Nanobody variants against a PqqD family protein

The target is a PqqD family protein from a Methanophagales archaeon.

Target sequence: MAEVINKKGELAKNQDGTVVLVNEKEQAFQADEPIIAIWQMCDGTRTKEDISTIVIEQTSMTTEDAEKLVSDIIGKLKEVELVT

Starting nanobody, numbered sequentially along the chain: QVQLQESGGGLVQAGGSLRLSCATSTHLSRGYVMAWFRQAPGKEREFVAVLAFAFDLTDYANSVKNRFTISRDNAKNTVYLQMNSLKPEDTAVYYCAAGRFPYLAIEEEDYDNWGQGTQVTVSS

Here is the predicted structure of the unmutated complex.
Amino acid sequence: MAEVINKKGELAKNQDGTVVLVNEKEQAFQADEPIIAIWQMCDGTRTKEDISTIVIEQTSMTTEDAEKLVSDIIGKLKEVELVT
Amino acid sequence: QVQLQESGGGLVQAGGSLRLSCATSTHLSRGYVMAWFRQAPGKEREFVAVLAFAFDLTDYANSVKNRFTISRDNAKNTVYLQMNSLKPEDTAVYYCAAGRFPYLAIEEEDYDNWGQGTQVTVSS
Repeated sequence: MAEVINKKGELAKNQDGTVVLVNEKEQAFQADEPIIAIWQMCDGTRTKEDISTIVIEQTSMTTEDAEKLVSDIIGKLKEVELVT
Repeated sequence: QVQLQESGGGLVQAGGSLRLSCATSTHLSRGYVMAWFRQAPGKEREFVAVLAFAFDLTDYANSVKNRFTISRDNAKNTVYLQMNSLKPEDTAVYYCAAGRFPYLAIEEEDYDNWGQGTQVTVSS
């Protein structure tokens, strides 16, 4: 059974225009475009597999590379409490 | 500088459909987000729908979810809002907006460029 992933925290912009993700403990993490995009895909309706499908469809990545990227990013987001 | 022009508004009976278009003066790359907002008389302008170009991610206000669909045609430099099952409450001036931001954004402050608006009137 695949569980849907729910993002936690907020997206914030620094004064210099850089973007950070802030968890519910008010810890800020720098994130680049793939991390922020995948985090925003975690809207409570998508599994990790659903997110991988989006990445495969929207990029030129192979299935294997997309699945690894998504898995690595979701794992990091869980470690810093930006997803459940 | 990008200029935006809305079209497709008009008068429609409740339950009907309209498709709004927002043409941009130049091609917008994956670093852009585009949205529709609306303003009814006497009310604050509110978010309707958003499309972030980087991954074609979309989001919708709860009041329009499953009735409205935002999409784009890159070849025509145009973003669309398909509005189905229209209600009198959808009556408003609809604005398209563009911001240089590759992620979903629902706040007006995230948008630098705005169209002049197109009127949608839904009669009961």

All structures and changes in binding described here are computed predictions, not measurements.

1. The first round makes the substitution L104Q in the binder's CDR3. L104 rests against target Q40 and hydrogen-bonds to it through the binder's backbone. Computed binding goes down sharply, and leucine stays. The variant cannot be placed reliably on the target. Since glutamine has the same backbone, the loss probably comes from putting a polar amide where a nonpolar side chain fits.

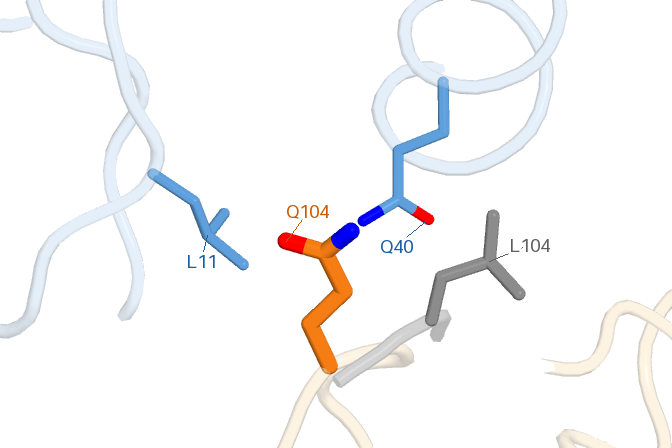
L104Q beside target L11 and Q40, with the old side chain in gray, the new one in orange and target residues in blue. Only one of the repeated predictions is pictured each time, with dashes for its possible hydrogen bonds; some don't hold up in repeat predictions, and the text doesn't count them.

2. Y103F removes the hydroxyl from a CDR3 tyrosine that lies against target L11, E33 and I36. Predicted affinity is essentially unchanged, so tyrosine is retained. F103 touches the same residues, which suggests that the ring does the work and the hydroxyl adds little.

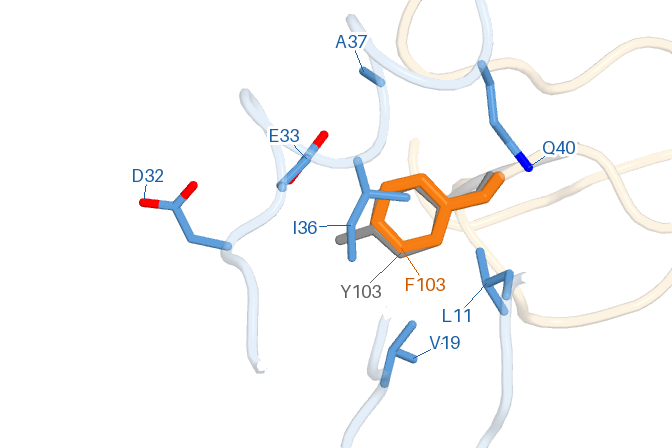
Y103F among target L11, E33, I36 and their neighbours.

3. Y103K replaces the same ring, set against target L11, E33 and I36, with a flexible, positively charged chain. The variant ranks far worse than the start and is dropped. No dependable binding pose emerges. Lysine could in principle pair with E33, but it is probably a poor partner for the hydrophobic L11 and I36.

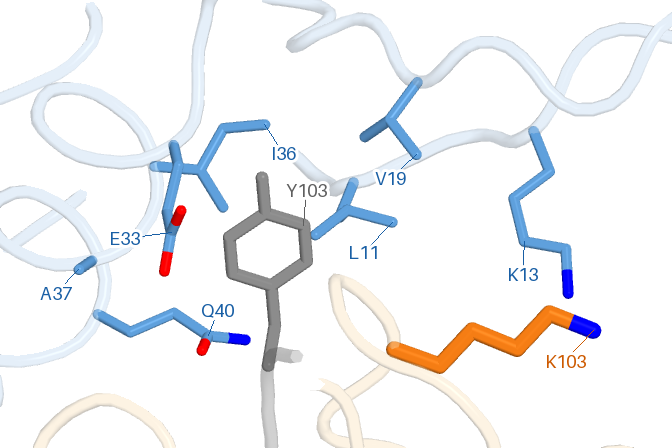
Y103K laid onto the earlier design's pose, near target L11, E33 and I36.

4. This round combines D56N in CDR2 with L104H in CDR3. D56 only grazes target Q58, while L104 has its packing and backbone hydrogen bond with target Q40. Predicted affinity is much lower, and neither substitution is kept. The binder's placement is uncertain, and the two effects cannot be separated, although a polar residue at 104 is a plausible cause given round 1.

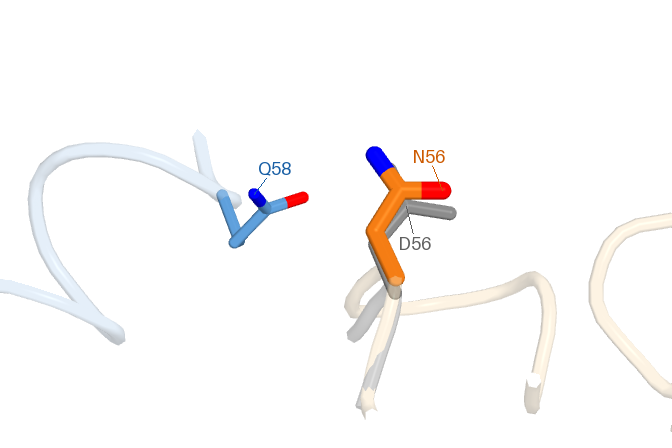
D56N laid onto the earlier design's pose, beside target Q58.

5. D56H exchanges the CDR2 aspartate at the edge of target Q58 for histidine. Predicted affinity increases, making this the best design so far. H56 still only brushes Q58, and elsewhere binder D110 loses its salt bridge to target K13, so the contacts do not explain the gain. One possibility is that shedding a negative charge helps against a target that is acidic overall.

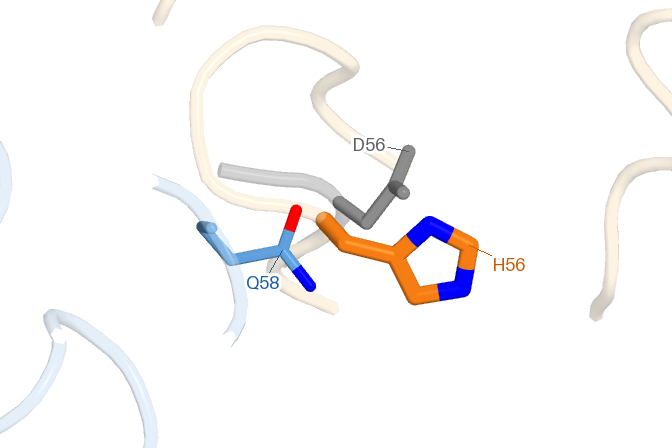
D56H next to target Q58.

6. With H56 carried forward, Y103H puts a smaller, more polar ring in place of the tyrosine covering target L11, E33 and I36. The variant scores far below the best design so far, and Y103 stays. The modelled complex is unreliable. Taken with the phenylalanine and lysine results, this suggests that the site needs a hydrophobic ring and that aromaticity alone is insufficient.

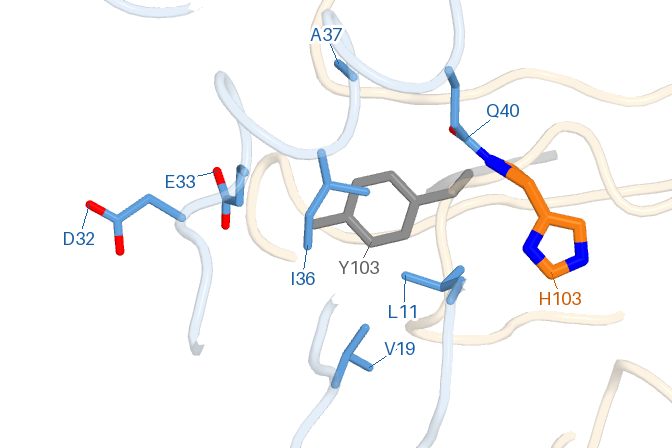
Y103H with target L11, V19, E33 and I36 around it.

7. A54I enlarges a CDR2 alanine that makes only glancing contact with target E33. Computed binding goes down steeply, and the substitution is discarded. There is no trustworthy pose to inspect. A branched side chain may crowd the target helix around E33 or distort CDR2 itself, so a light contact need not mean there is spare room.

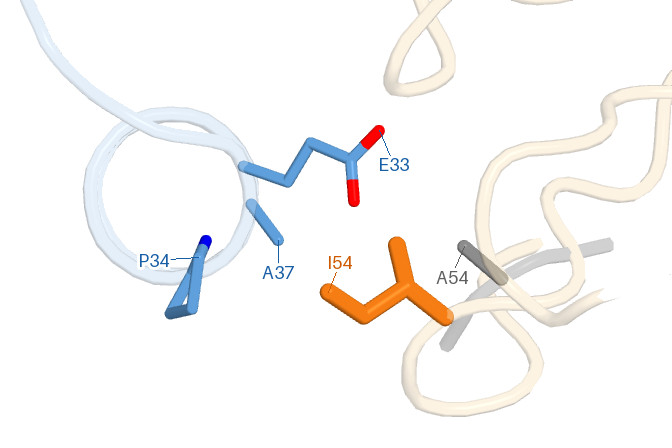
A54I near target E33, P34 and A37.

8. D110Y changes a CDR3 aspartate that, since round 5, has had only marginal contact with target K13. The variant ranks better and becomes the best design so far. Y110 lies against K13, on a target strand. Lysine has a long hydrocarbon stem below its charged tip, and the ring probably gains by covering some of it.

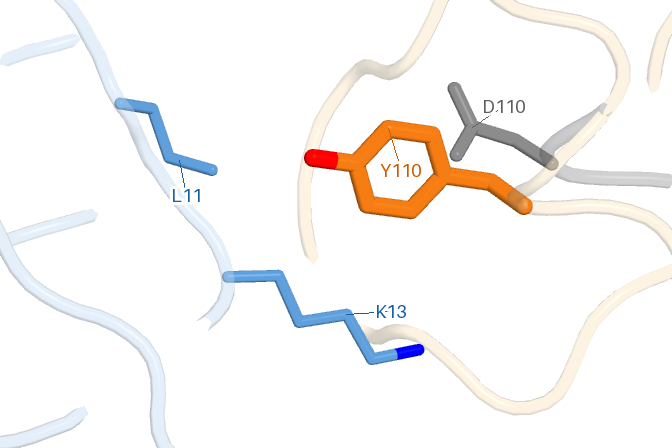
D110Y beside target L11 and K13.

9. Y110R swaps that tyrosine, now resting on target K13, for arginine. Predicted affinity decreases greatly, so Y110 is kept. The prediction settles on no clear binding arrangement. Arginine both removes the ring and brings a positive charge near the lysine, and either could account for the loss.

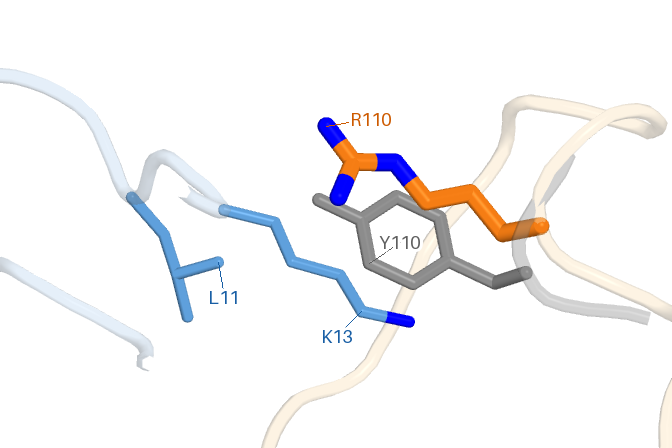
Y110R laid onto the earlier design's pose, with target L11 and K13.

10. F55I alters the CDR2 phenylalanine that spans E33, A37 and M41 along one face of a target helix. The result ranks far worse than the best design so far and is set aside. Its position on the target is poorly defined. Isoleucine is hydrophobic too, so the likely problem is shape: a shorter, branched chain cannot cover the helix as a flat ring does.

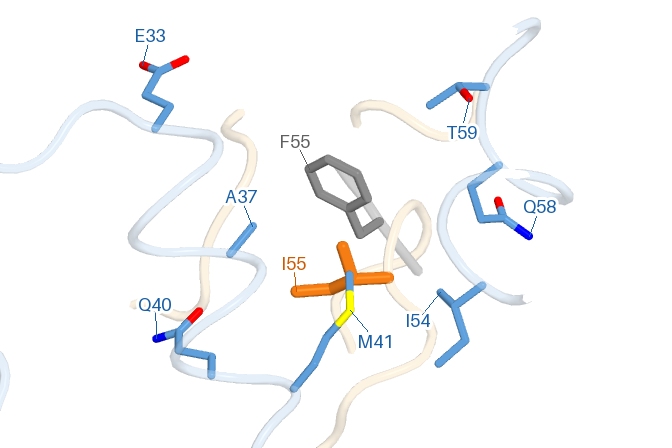
F55I among target E33, A37, M41 and Q58.

11. L57E introduces an acid at the CDR2 leucine that leans on target M41. Predicted affinity is far lower, and leucine remains. No convincing complex is modelled. A carboxylate is costly to strip of water and offers little to a methionine, which probably makes it unsuitable for this nonpolar patch.

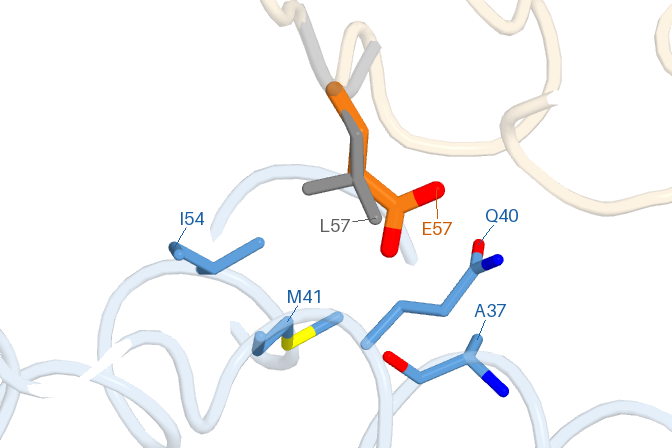
L57E laid onto the earlier design's pose, near target A37, Q40, M41 and I54.

12. F55Y adds a hydroxyl to the CDR2 ring lying across target E33, A37 and M41. Computed binding goes up, and Y55 joins H56 and Y110 in the best design so far. Tyrosine touches the same residues, so the contacts leave the gain unexplained. It preserves the broad ring that isoleucine lacks, and its hydroxyl may suit a partly exposed edge of the site.

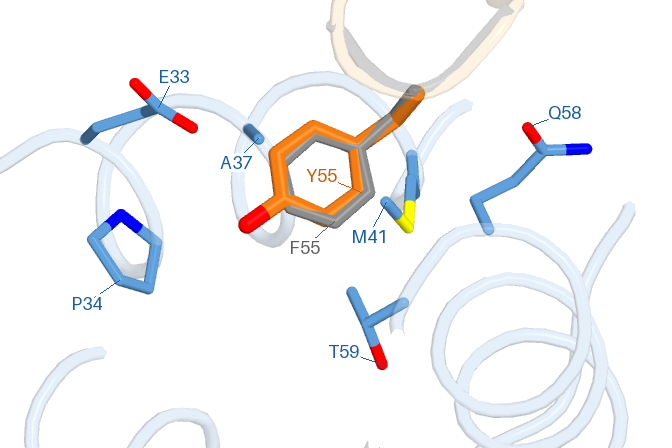
F55Y with target E33, A37, M41 and Q58 nearby.

13. F101R replaces a CDR3 phenylalanine that currently sits against L11 and V19 on the target's strands. The variant scores well below the best design so far, a large loss, and is not kept. R101 only skims V19, and the interface shifts. Binder R30 trades its salt bridge with target E33 for a hydrogen bond to the backbone of target Q58, binder Y55 moves from E33 to target I54, and binder P102 meets E33. The likeliest cause is the loss of hydrophobic cover on L11 and V19, perhaps with repulsion from target K13.

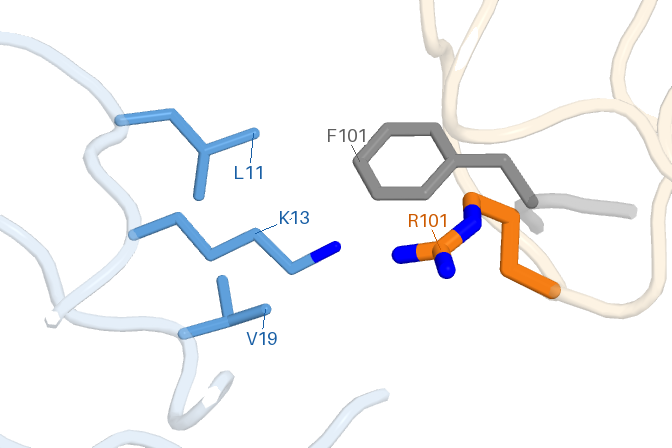
F101R beside target L11, K13 and V19.

14. This round pairs V33S in CDR1 with P102M in CDR3. Neither original residue touches the target consistently. Predicted affinity is higher, and both substitutions enter the best design so far. S33 still has no stable contact, whereas M102 packs against target E33 and P34 and makes a backbone hydrogen bond to E33. Elsewhere, binder R30 leaves E33 for the backbone of target Q58, binder L57 reaches target A37, and binder E109 gains a backbone hydrogen bond to target K13. Binder Y55 loses its packing with E33, as does F101 with target L11. Replacing proline frees a backbone NH and loosens the loop, a plausible source of the gain, but neither substitution is tested alone.

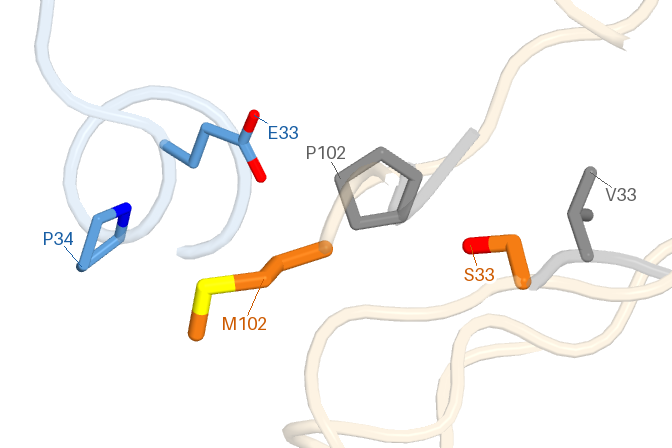
P102M and V33S, shown with target E33 and P34.

15. Y55H changes the CDR2 tyrosine, which now contacts target A37, M41 and I54. Computed binding goes down by a wide margin, and Y55 is retained. H55 touches M41, I54 and Q58 but not A37. Binder L57 also loses A37, and binder M102 no longer packs against target E33 and P34. The smaller, more polar ring seems to seat the binder less well along this helix, consistent with a preference for phenylalanine or tyrosine.

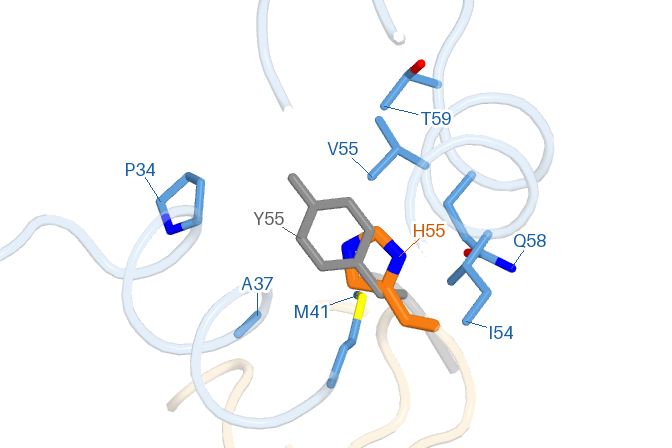
Y55H among target A37, M41, I54 and Q58.

16. F101W and Y110K are made together in CDR3. By now F101 only brushes target E33, while Y110 covers target L11 and K13. The pair ranks far worse than the best design so far and is dropped. W101 reaches target L11 and V19, but K110 holds no lasting contact, and binder E109 loses both its hydrogen bond and its packing with K13. As in round 9, trading the ring at 110 for a positive charge is a likely cause, though the tryptophan may contribute.

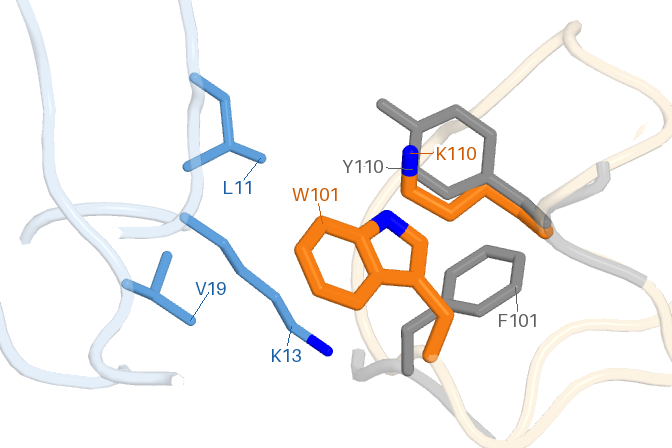
Y110K and F101W near target L11, K13 and V19, with the old binder laid onto the new pose.

17. L104A trims the CDR3 leucine that packs against target Q40 and forms a backbone hydrogen bond to it. Predicted affinity decreases, and leucine stays. A104 keeps the hydrogen bond but loses the packing, so the side chain appears to matter in its own right. The penalty is milder than for glutamine in round 1, although the surrounding design differs.

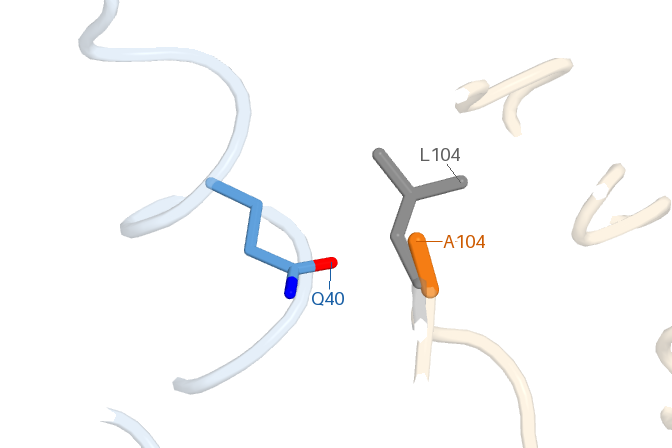
L104A next to target Q40.

The best design overall comes from round 14 and carries V33S, F55Y, D56H, P102M and D110Y. It ranks far better than the start, and its interface is predicted with confidence.

Final sequence: QVQLQESGGGLVQAGGSLRLSCATSTHLSRGYSMAWFRQAPGKEREFVAVLAFAYHLTDYANSVKNRFTISRDNAKNTVYLQMNSLKPEDTAVYYCAAGRFMYLAIEEEYYDNWGQGTQVTVSS

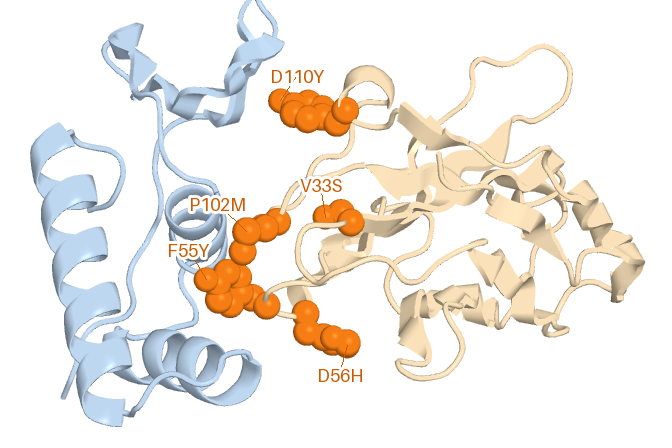
The whole final complex, with the target in pale blue, the binder in pale orange and side chains that differ from the start as orange spheres.

Against this target, the predictions favor aromatic and other nonpolar side chains over two neighbouring surfaces. On the helical patch of target A37, M41 and I54, they favor a broad ring at binder position 55, tyrosine ahead of phenylalanine, with leucine at 57. Across target L11, K13, E33 and I36, they favor tyrosine or phenylalanine at binder position 103 and tyrosine at 110. Leucine at 104 supplies packing against target Q40.

Hydrogen bonds involving the backbone complete the modelled interface, linking binder M102 to target E33, L104 to Q40, E109 to K13 and R30 to Q58. Methionine at 102 is favored in combination with serine at binder position 33, and histidine is favored over aspartate at 56 despite making little contact.

The predictions disfavor positive charge at binder positions 101, 103 and 110, even though the target is acidic overall. They also weigh against histidine in place of the rings at 55 and 103, isoleucine at 54 or 55, an acid at 57, and a polar or very small side chain at 104.